# Fitting a minibinder to the strands of an RHS repeat protein

A surface built from beta strands sets a binder a mixed chemical problem. On this RHS repeat protein from Aliikangiella sp. G2MR2-5, tyrosines, tryptophans and valines lie among arginines and glutamates, so a partner has to cover greasy patches while accommodating the charges beside them.

The target sequence, possibly one domain of the protein: QYLYENAGFPSHLTGKINEKGVRLATWNYDTNGRAISSEHGQSLEKVDLDYSVDNQTRVTHHISDTLTNDVIYHYEERFIGKSKRKLVTQYEQLACTDCEVGSWTYKYDANGYVSQSTSPTGVITKFTHDADGFETQRIEAYGTPEQQTIDTVWDTTKRRVSSVSKGNLKTEYFYDANNQVSSLVVT

The starting design, a 68-residue minibinder: RRRIPASDAEQIHLRIISGQAKSAERDGDDLIVQLEGDDDYRVFNESDFSPEELARRRSILAAYLALR

Here is the predicted structure of the unmutated complex.
Amino acid sequence: QYLYENAGFPSHLTGKINEKGVRLATWNYDTNGRAISSEHGQSLEKVDLDYSVDNQTRVTHHISDTLTNDVIYHYEERFIGKSKRKLVTQYEQLACTDCEVGSWTYKYDANGYVSQSTSPTGVITKFTHDADGFETQRIEAYGTPEQQTIDTVWDTTKRRVSSVSKGNLKTEYFYDANNQVSSLVVT
Amino acid sequence: RRRIPASDAEQIHLRIISGQAKSAERDGDDLIVQLEGDDDYRVFNESDFSPEELARRRSILAAYLALR
Repeated sequence: QYLYENAGFPSHLTGKINEKGVRLATWNYDTNGRAISSEHGQSLEKVDLDYSVDNQTRVTHHISDTLTNDVIYHYEERFIGKSKRKLVTQYEQLACTDCEVGSWTYKYDANGYVSQSTSPTGVITKFTHDADGFETQRIEAYGTPEQQTIDTVWDTTKRRVSSVSKGNLKTEYFYDANNQVSSLVVT
Repeated sequence: RRRIPASDAEQIHLRIISGQAKSAERDGDDLIVQLEGDDDYRVFNESDFSPEELARRRSILAAYLALR
């Protein structure tokens, strides 16, 4: 059963209840209608969202009652065609346990698909997308001795990968009637 | 419309940070994402991911909310 408890935003989902009346999920919103908290189960995947800094959203992930990890999404707005989209330019991972700390930065092509990412240690990945957003090439560790170029051929009608080429190896993918990989051939 | 298992949580995250998610929701142990231009759903199950990918999966729903 879904709940709609915010009188200011009566179409915004605020909760989910099972038939026993146990609350399975909770969402809260600010006066602008943006989500400021999300919680599932017994505080599993609990997050808080803070919009107080322009062009940024700070997300606090609650790992346990005493442990949190924060990330900051830095974005800019760009028109892609007639649509105004938020494009993340920096994903900033603050202090965390068991994860890489620092910032990933991103650049975008004219169609709003990611064209470059840079890791916290400066490792660059370049991406090429076609006009429909299928990733046709990726260059990992660009400009280093470990650089690898990956080319992908798509069946765009079925929206699935036909082949991936990396170095001298080509992997061809074959699918069953349920659109699941049934076999692959490496040459 | 069919559910198609997601093959790469990073790829979905990259699509979300560029504003290309139509919806994202949690259903039990699954995270279900629909991307712009796609009639099918991408489904993440926790058992299908490495520990590193699980950390990224837990942020995918938050990323969707943060940018909507």

Every structure and outcome here is a computer prediction, and none comes from an experiment. Each trial edits the parent sequence, meaning the best design so far, and its edits carry forward only if it ranks better.

## Helix 3 and its neighboring loops

Trial 1 makes Ile60Leu in helix 3 and ranks better than the starting design. Neither side chain keeps a steady hold on the target, and binder Arg57 loses its salt bridge to target Glu45, so the contacts do not explain the gain. Leu60 enters the parent sequence.

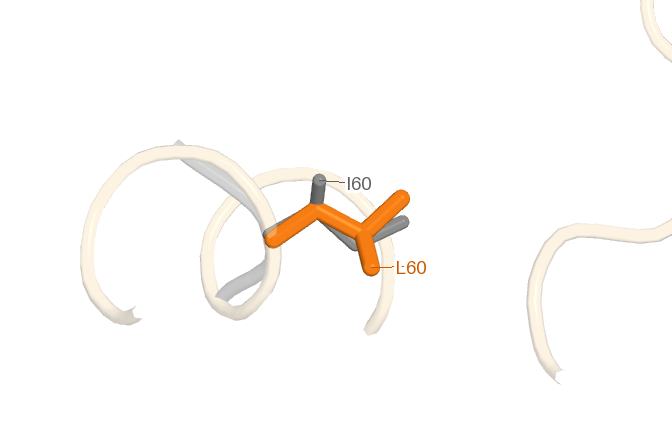
Ile60Leu, with the old side chain gray and the new one orange; target residues, blue in close-ups, are too distant to appear here. Here and below, any dashes link polar atoms that lie close in one sampled model; the text goes by what most predictions agree on, which may be fewer bonds.

Trial 2 combines Leu61Phe in helix 3 with the loop edits Glu36Pro and Arg68His, and scores below the parent sequence. Leu61 only grazes target Ser38 and His40, whereas phenylalanine rests against target Trp27. However, His68 gives up a faint contact with target Lys86, and although Pro36 still brushes target Arg159, binder Asp38 stops packing there. These losses may outweigh the new aromatic contact.

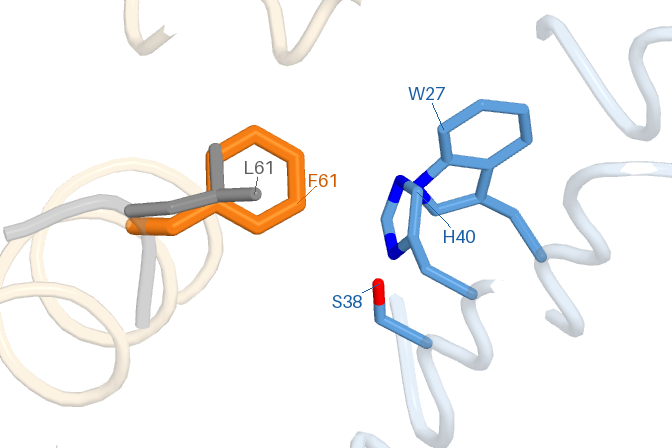
Leu61Phe beside target Trp27, Ser38 and His40.

## The N-terminal loop, helix 1 and strand 1

Trial 3 introduces Pro5Arg in the N-terminal loop with Ala9Leu and Gln11Arg in helix 1, and predicted affinity increases sharply. Where proline skims target Gln180, Arg5 lies against target Val181. Arg11 trades glutamine's hydrogen bond to target Glu135 for packing against both Glu135 and Trp154, an acid and an aromatic ring that plausibly suit a long, positive side chain. Position 9 has no steady partner before or after.

The start of the binder also engages: Arg1 forms a backbone hydrogen bond to target Gln180, while Arg2 bonds to the backbone of target Arg159 and leans on target Arg160. This anchoring may drive the gain, though no single edit can take the credit. All three join the parent sequence.

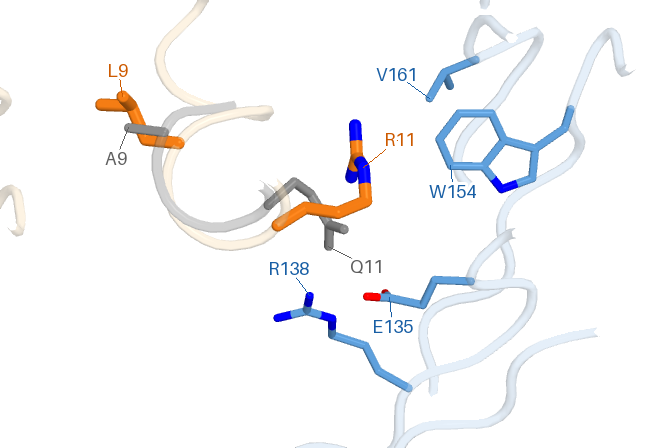
Gln11Arg and Ala9Leu, with target Glu135, Arg138, Trp154 and Val161.

Trial 4 places Ala24Val in strand 1 and ranks far worse. Neither residue has a stable target contact, yet binder Arg2 leaves target Arg160 and Asn179, and binder Arg3 loses its backbone hydrogen bond to target Gln180. The branched side chain may disturb the binder's own packing and shift the N-terminal loop indirectly.

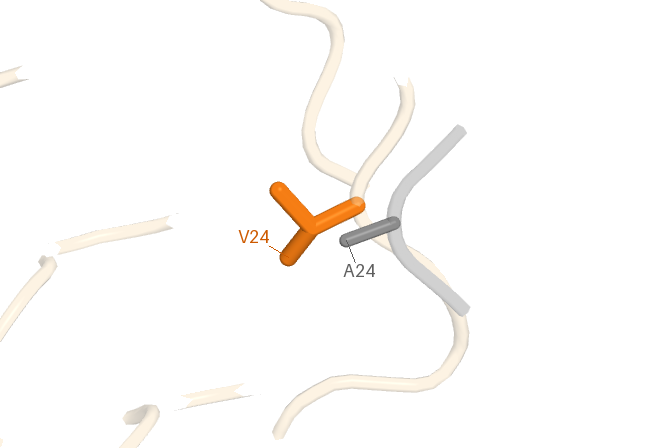
Ala24Val, with no target residue near enough to draw.

Trial 5, Ser7Asp in helix 1, is predicted to diminish binding greatly. Serine's light touch on target Tyr173 disappears, as do the links from binder Arg1 and Arg2 to target Gln180, Arg159 and Arg160. Binder Ile4 and Gln20 pick up contacts, apparently without compensating. A negative charge so near the arginine-rich N-terminus may pull that segment out of place.

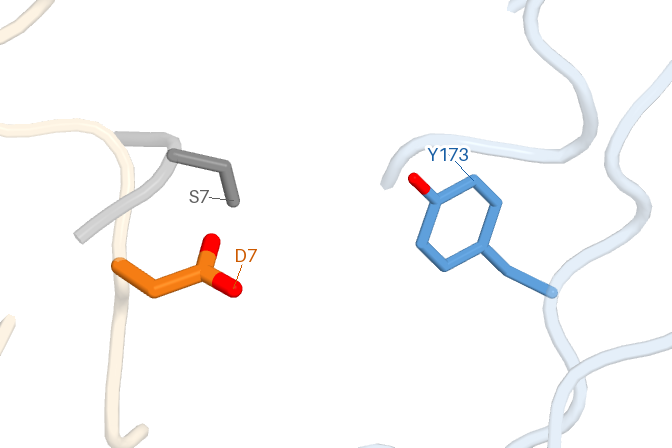
Ser7Asp next to target Tyr173.

## The two contact helices and nearby loops

Trial 6 brings together Glu10Val in helix 1, Glu36Asp in a loop and Ala63Leu in helix 3, and scores far below the parent sequence. Beforehand, Glu10 pairs with target Arg138, Glu36 brushes target Arg159 and Ala63 fits against target Tyr73. The variant cannot be placed reliably, so its contacts are unknown. A lost salt bridge and crowding at the tyrosine are both plausible causes.

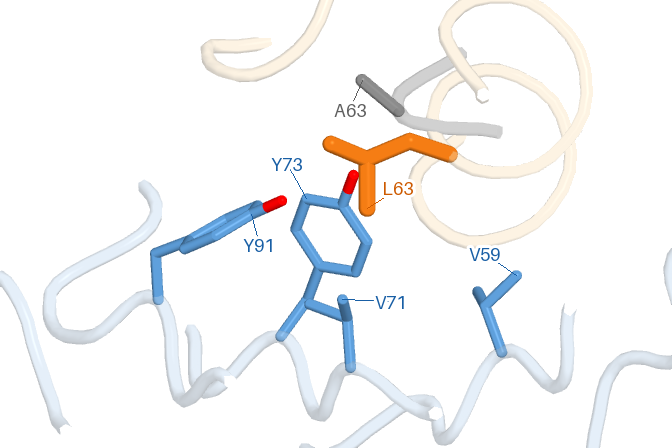
Ala63Leu laid onto the earlier design's pose, with target Val59, Val71, Tyr73 and Tyr91.

Trial 7 makes His13Asn in helix 1, Asp38Gln in a loop and Leu65Phe in helix 3, and predicted affinity decreases steeply. In the parent sequence, His13 meets target Tyr91, Asp38 forms a salt bridge with target Arg159, and Leu65 nestles against target Ala35 and Leu49. The edits remove a ring, remove a charge and add bulk, respectively. Any could matter, but the resulting pose is too uncertain to say which.

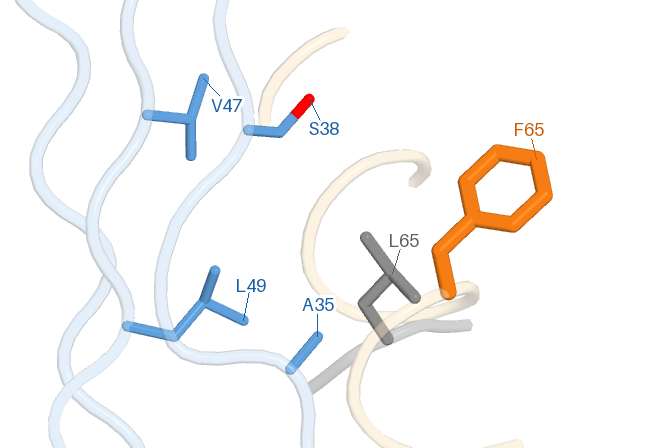
Leu65Phe among target Ala35, Ser38, Val47 and Leu49.

Trial 8, Arg57Met in the loop before helix 3, ranks far worse. In the current parent sequence, Arg57 again forms a salt bridge with target Glu45, while methionine finds no lasting partner. Binder Arg5, His13 and Asp40 also lose contacts. Methionine keeps much of arginine's length, which suggests that the charged tip is what counts.

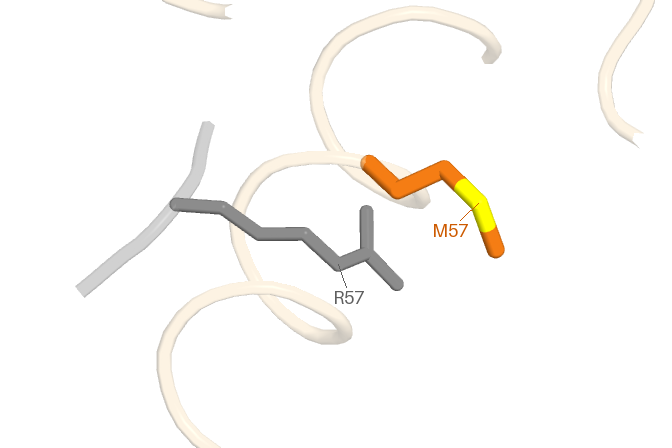
Arg57Met, with the old binder laid onto the new pose and no target residue in drawing range.

Trial 9 joins Arg26Met in strand 1, Asp38Gln in a loop and Ala62Phe in helix 3, and is predicted to diminish binding substantially. Phenylalanine turns alanine's glancing contacts into packing against target Val47 and His61. Meanwhile, Met26 abandons target Trp27 and His40, and neutral Gln38 loses the salt bridge to target Arg159. Those losses may exceed any benefit from the ring, or its bulk may itself displace the binder.

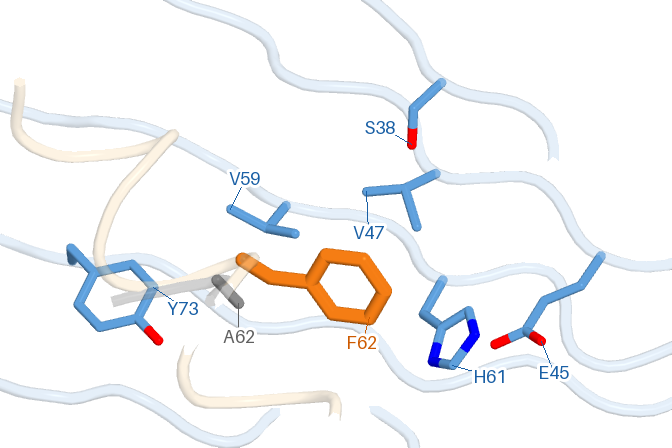
Ala62Phe near target residues including Val47, Val59, His61 and Tyr73.

## The loops around target Arg159

Trial 10 carries the loop edits Arg2Met, Glu36Asp and Glu46Arg, and scores far below the parent sequence. Methionine cannot supply arginine's hydrogen bond to the backbone of target Arg159, and it hardly reaches target Arg160 and Asn179. Binder Arg1 and Arg3 also lose their backbone bonds to target Gln180. Positions 36 and 46 only skim the target either way, making Arg2Met the likeliest, though unproven, cause.

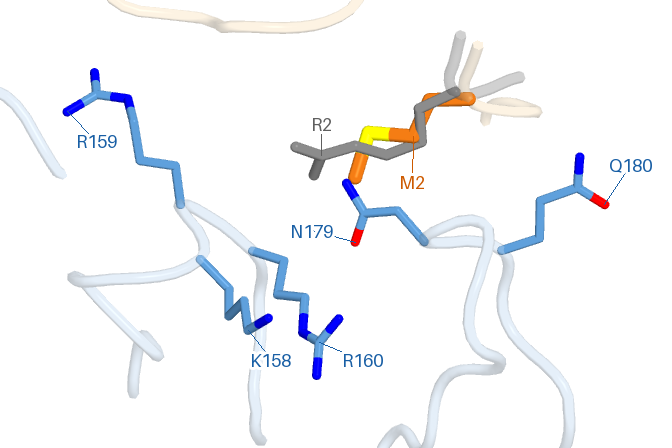
Arg2Met with target Lys158, Arg159, Arg160, Asn179 and Gln180.

Trial 11 makes Arg2Lys alone, and predicted affinity decreases. Lysine keeps the charge and the hydrogen bond to target Arg159, but not the packing against target Arg160 and Asn179. Farther away, binder Leu65 loses its backbone bond to target Tyr51. Arginine's broad, flat guanidinium group seems to offer a fit that charge alone does not.

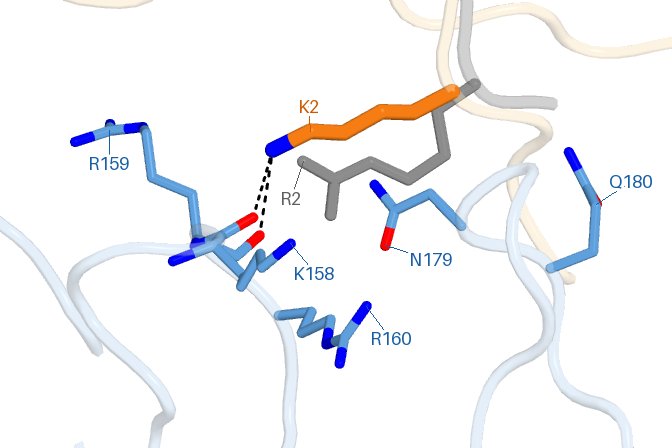
Arg2Lys with target Lys158, Arg159, Arg160, Asn179 and Gln180.

Trial 12 combines the loop edits Arg1Ser and Gly37Trp with Ala62Trp in helix 3, and ranks far worse. Both tryptophans find partners: Trp37 lies against target Tyr113, Gly133 and Arg159, and Trp62 against target Ser38, Val47 and His61. Yet the backbone hydrogen bonds from binder positions 1 and 3 to target Gln180 vanish, along with Gly37's to target Arg159. The large rings may keep the backbone from settling close.

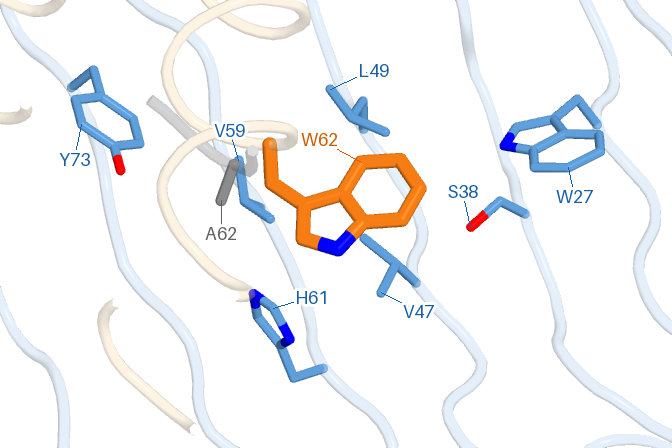
Ala62Trp surrounded by target residues including Ser38, Val47 and His61.

## Strand 1 and the target's Trp27 and His40

Trial 13 introduces Arg26Trp in strand 1 with the loop edits Asp38Tyr and Asp40Pro, and predicted affinity decreases sharply. Trp26 stays on target His40 and gains a backbone bond to target Tyr2, but leaves target Trp27. Tyr38 replaces the salt bridge to target Arg159 with packing, and Pro40 drops a hydrogen bond to target Asn179. Added ring surface appears to be a poor exchange for these polar links.

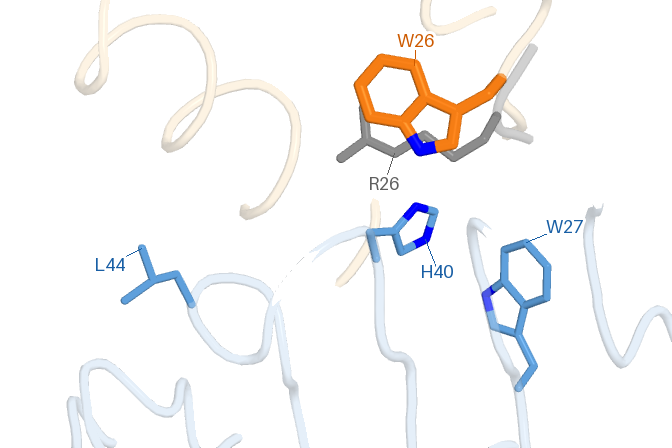
Arg26Trp beside target Trp27, His40 and Leu44.

Trial 14, Arg26Met on its own, scores far below the parent sequence. Methionine retains target His40 but loses target Trp27, and binder Arg1, Arg2 and Arg5 shed contacts too. Arginine can lay its positive charge over an aromatic ring, which may explain why neither methionine nor tryptophan holds that contact. This edit alone could account for trial 9's decline, leaving its companions there unjudged.

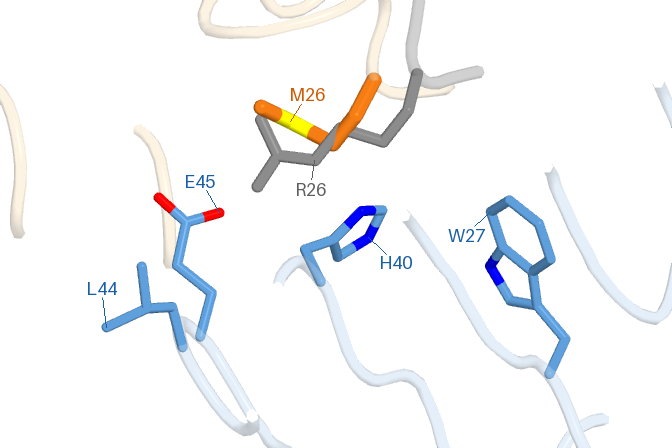
Arg26Met beside target Trp27, His40, Leu44 and Glu45.

## Helix 1 and the contacts around it

Trial 15 makes Glu10Ala in helix 1, Arg26Gly in strand 1 and Ala66Ser in helix 3, and is predicted to diminish binding greatly. The edits remove the acid facing target Arg138, strip away the side chain on target Trp27 and His40, and add a hydroxyl where alanine sits against target Thr57 and Tyr73. No trustworthy pose emerges, although losing Arg26 is a reasonable suspect after trial 14.

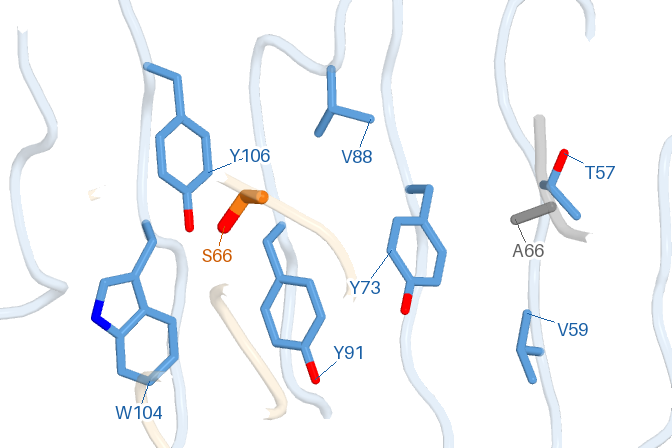
Ala66Ser laid onto the earlier design's pose, with target residues including Thr57, Val59 and Tyr73.

Trial 16 combines Arg2Glu in the N-terminal loop with Glu10Arg and Arg11Phe in helix 1, and ranks worse. Glu2 only grazes target Asn178 and Asn179, and Phe11 loses arginine's packing against target Glu135 and Trp154. Arg10 now faces a like charge in target Arg138, but forms a salt bridge with target Glu140. That alternative pairing may cushion the decline, and it suggests the original bridge is not indispensable.

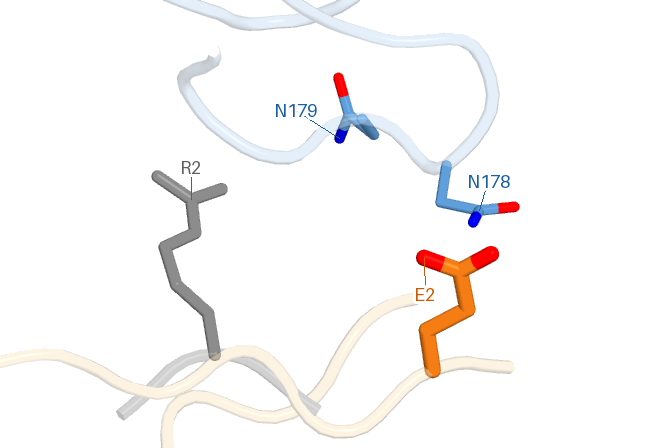
Arg2Glu, with the old binder laid onto the new pose, near target Asn178 and Asn179.

Trial 17, Ser18Tyr in helix 1, scores far below the parent sequence. Serine tucks against target Tyr108 while its backbone bonds to target Arg85. Tyrosine makes no steady contact, and the binder adopts a different pose, probably because the original site has no room for the ring.

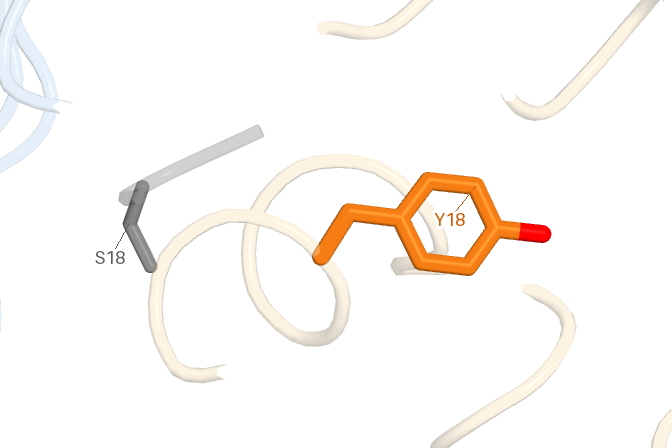
Ser18Tyr, with the old binder laid onto the new pose and no target residue close enough to show.

## The whole interface

The best design comes from trial 3 and carries Pro5Arg, Ala9Leu, Gln11Arg and Ile60Leu. It ranks far better than the starting design, and its interface is predicted with confidence.

Its sequence: RRRIRASDLERIHLRIISGQAKSAERDGDDLIVQLEGDDDYRVFNESDFSPEELARRRSLLAAYLALR

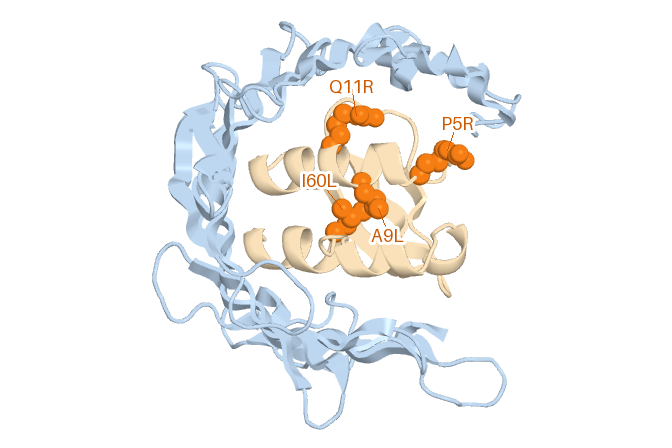
The final complex, with the target pale blue, the binder pale orange and the side chains that differ from the start as orange spheres.

The predictions favor a binder that covers the target's nonpolar strand surface with two helices. In helix 1, Leu14 meets target Tyr106, Val114 and Phe127, Ile17 meets target Tyr73, Val88 and Tyr106, and His13 rests on target Tyr91. Helix 3 contributes Ala63, Leu65, Ala66 and Leu67. None of these is edited alone, so their importance is inferred mainly from the modelled contacts.

Around that center, the predictions favor arginine at binder position 2 for hydrogen bonding and packing, at 26 against target Trp27 and His40, and at 57 opposite target Glu45. Arginines at 5 and 11 have support as part of a group. Acids at binder positions 10 and 38 complement target Arg138 and Arg159, though that evidence also comes from combined edits.

The predictions argue against swapping the anchoring arginines for neutral side chains, enlarging binder Ser18 or Ala24, or placing aspartate at position 7. No trial that adds an aromatic ring ranks better, even when the ring finds a partner. The favored binder keeps its close-fitting positions small, its salt bridges paired and its N-terminal loop fastened to the target.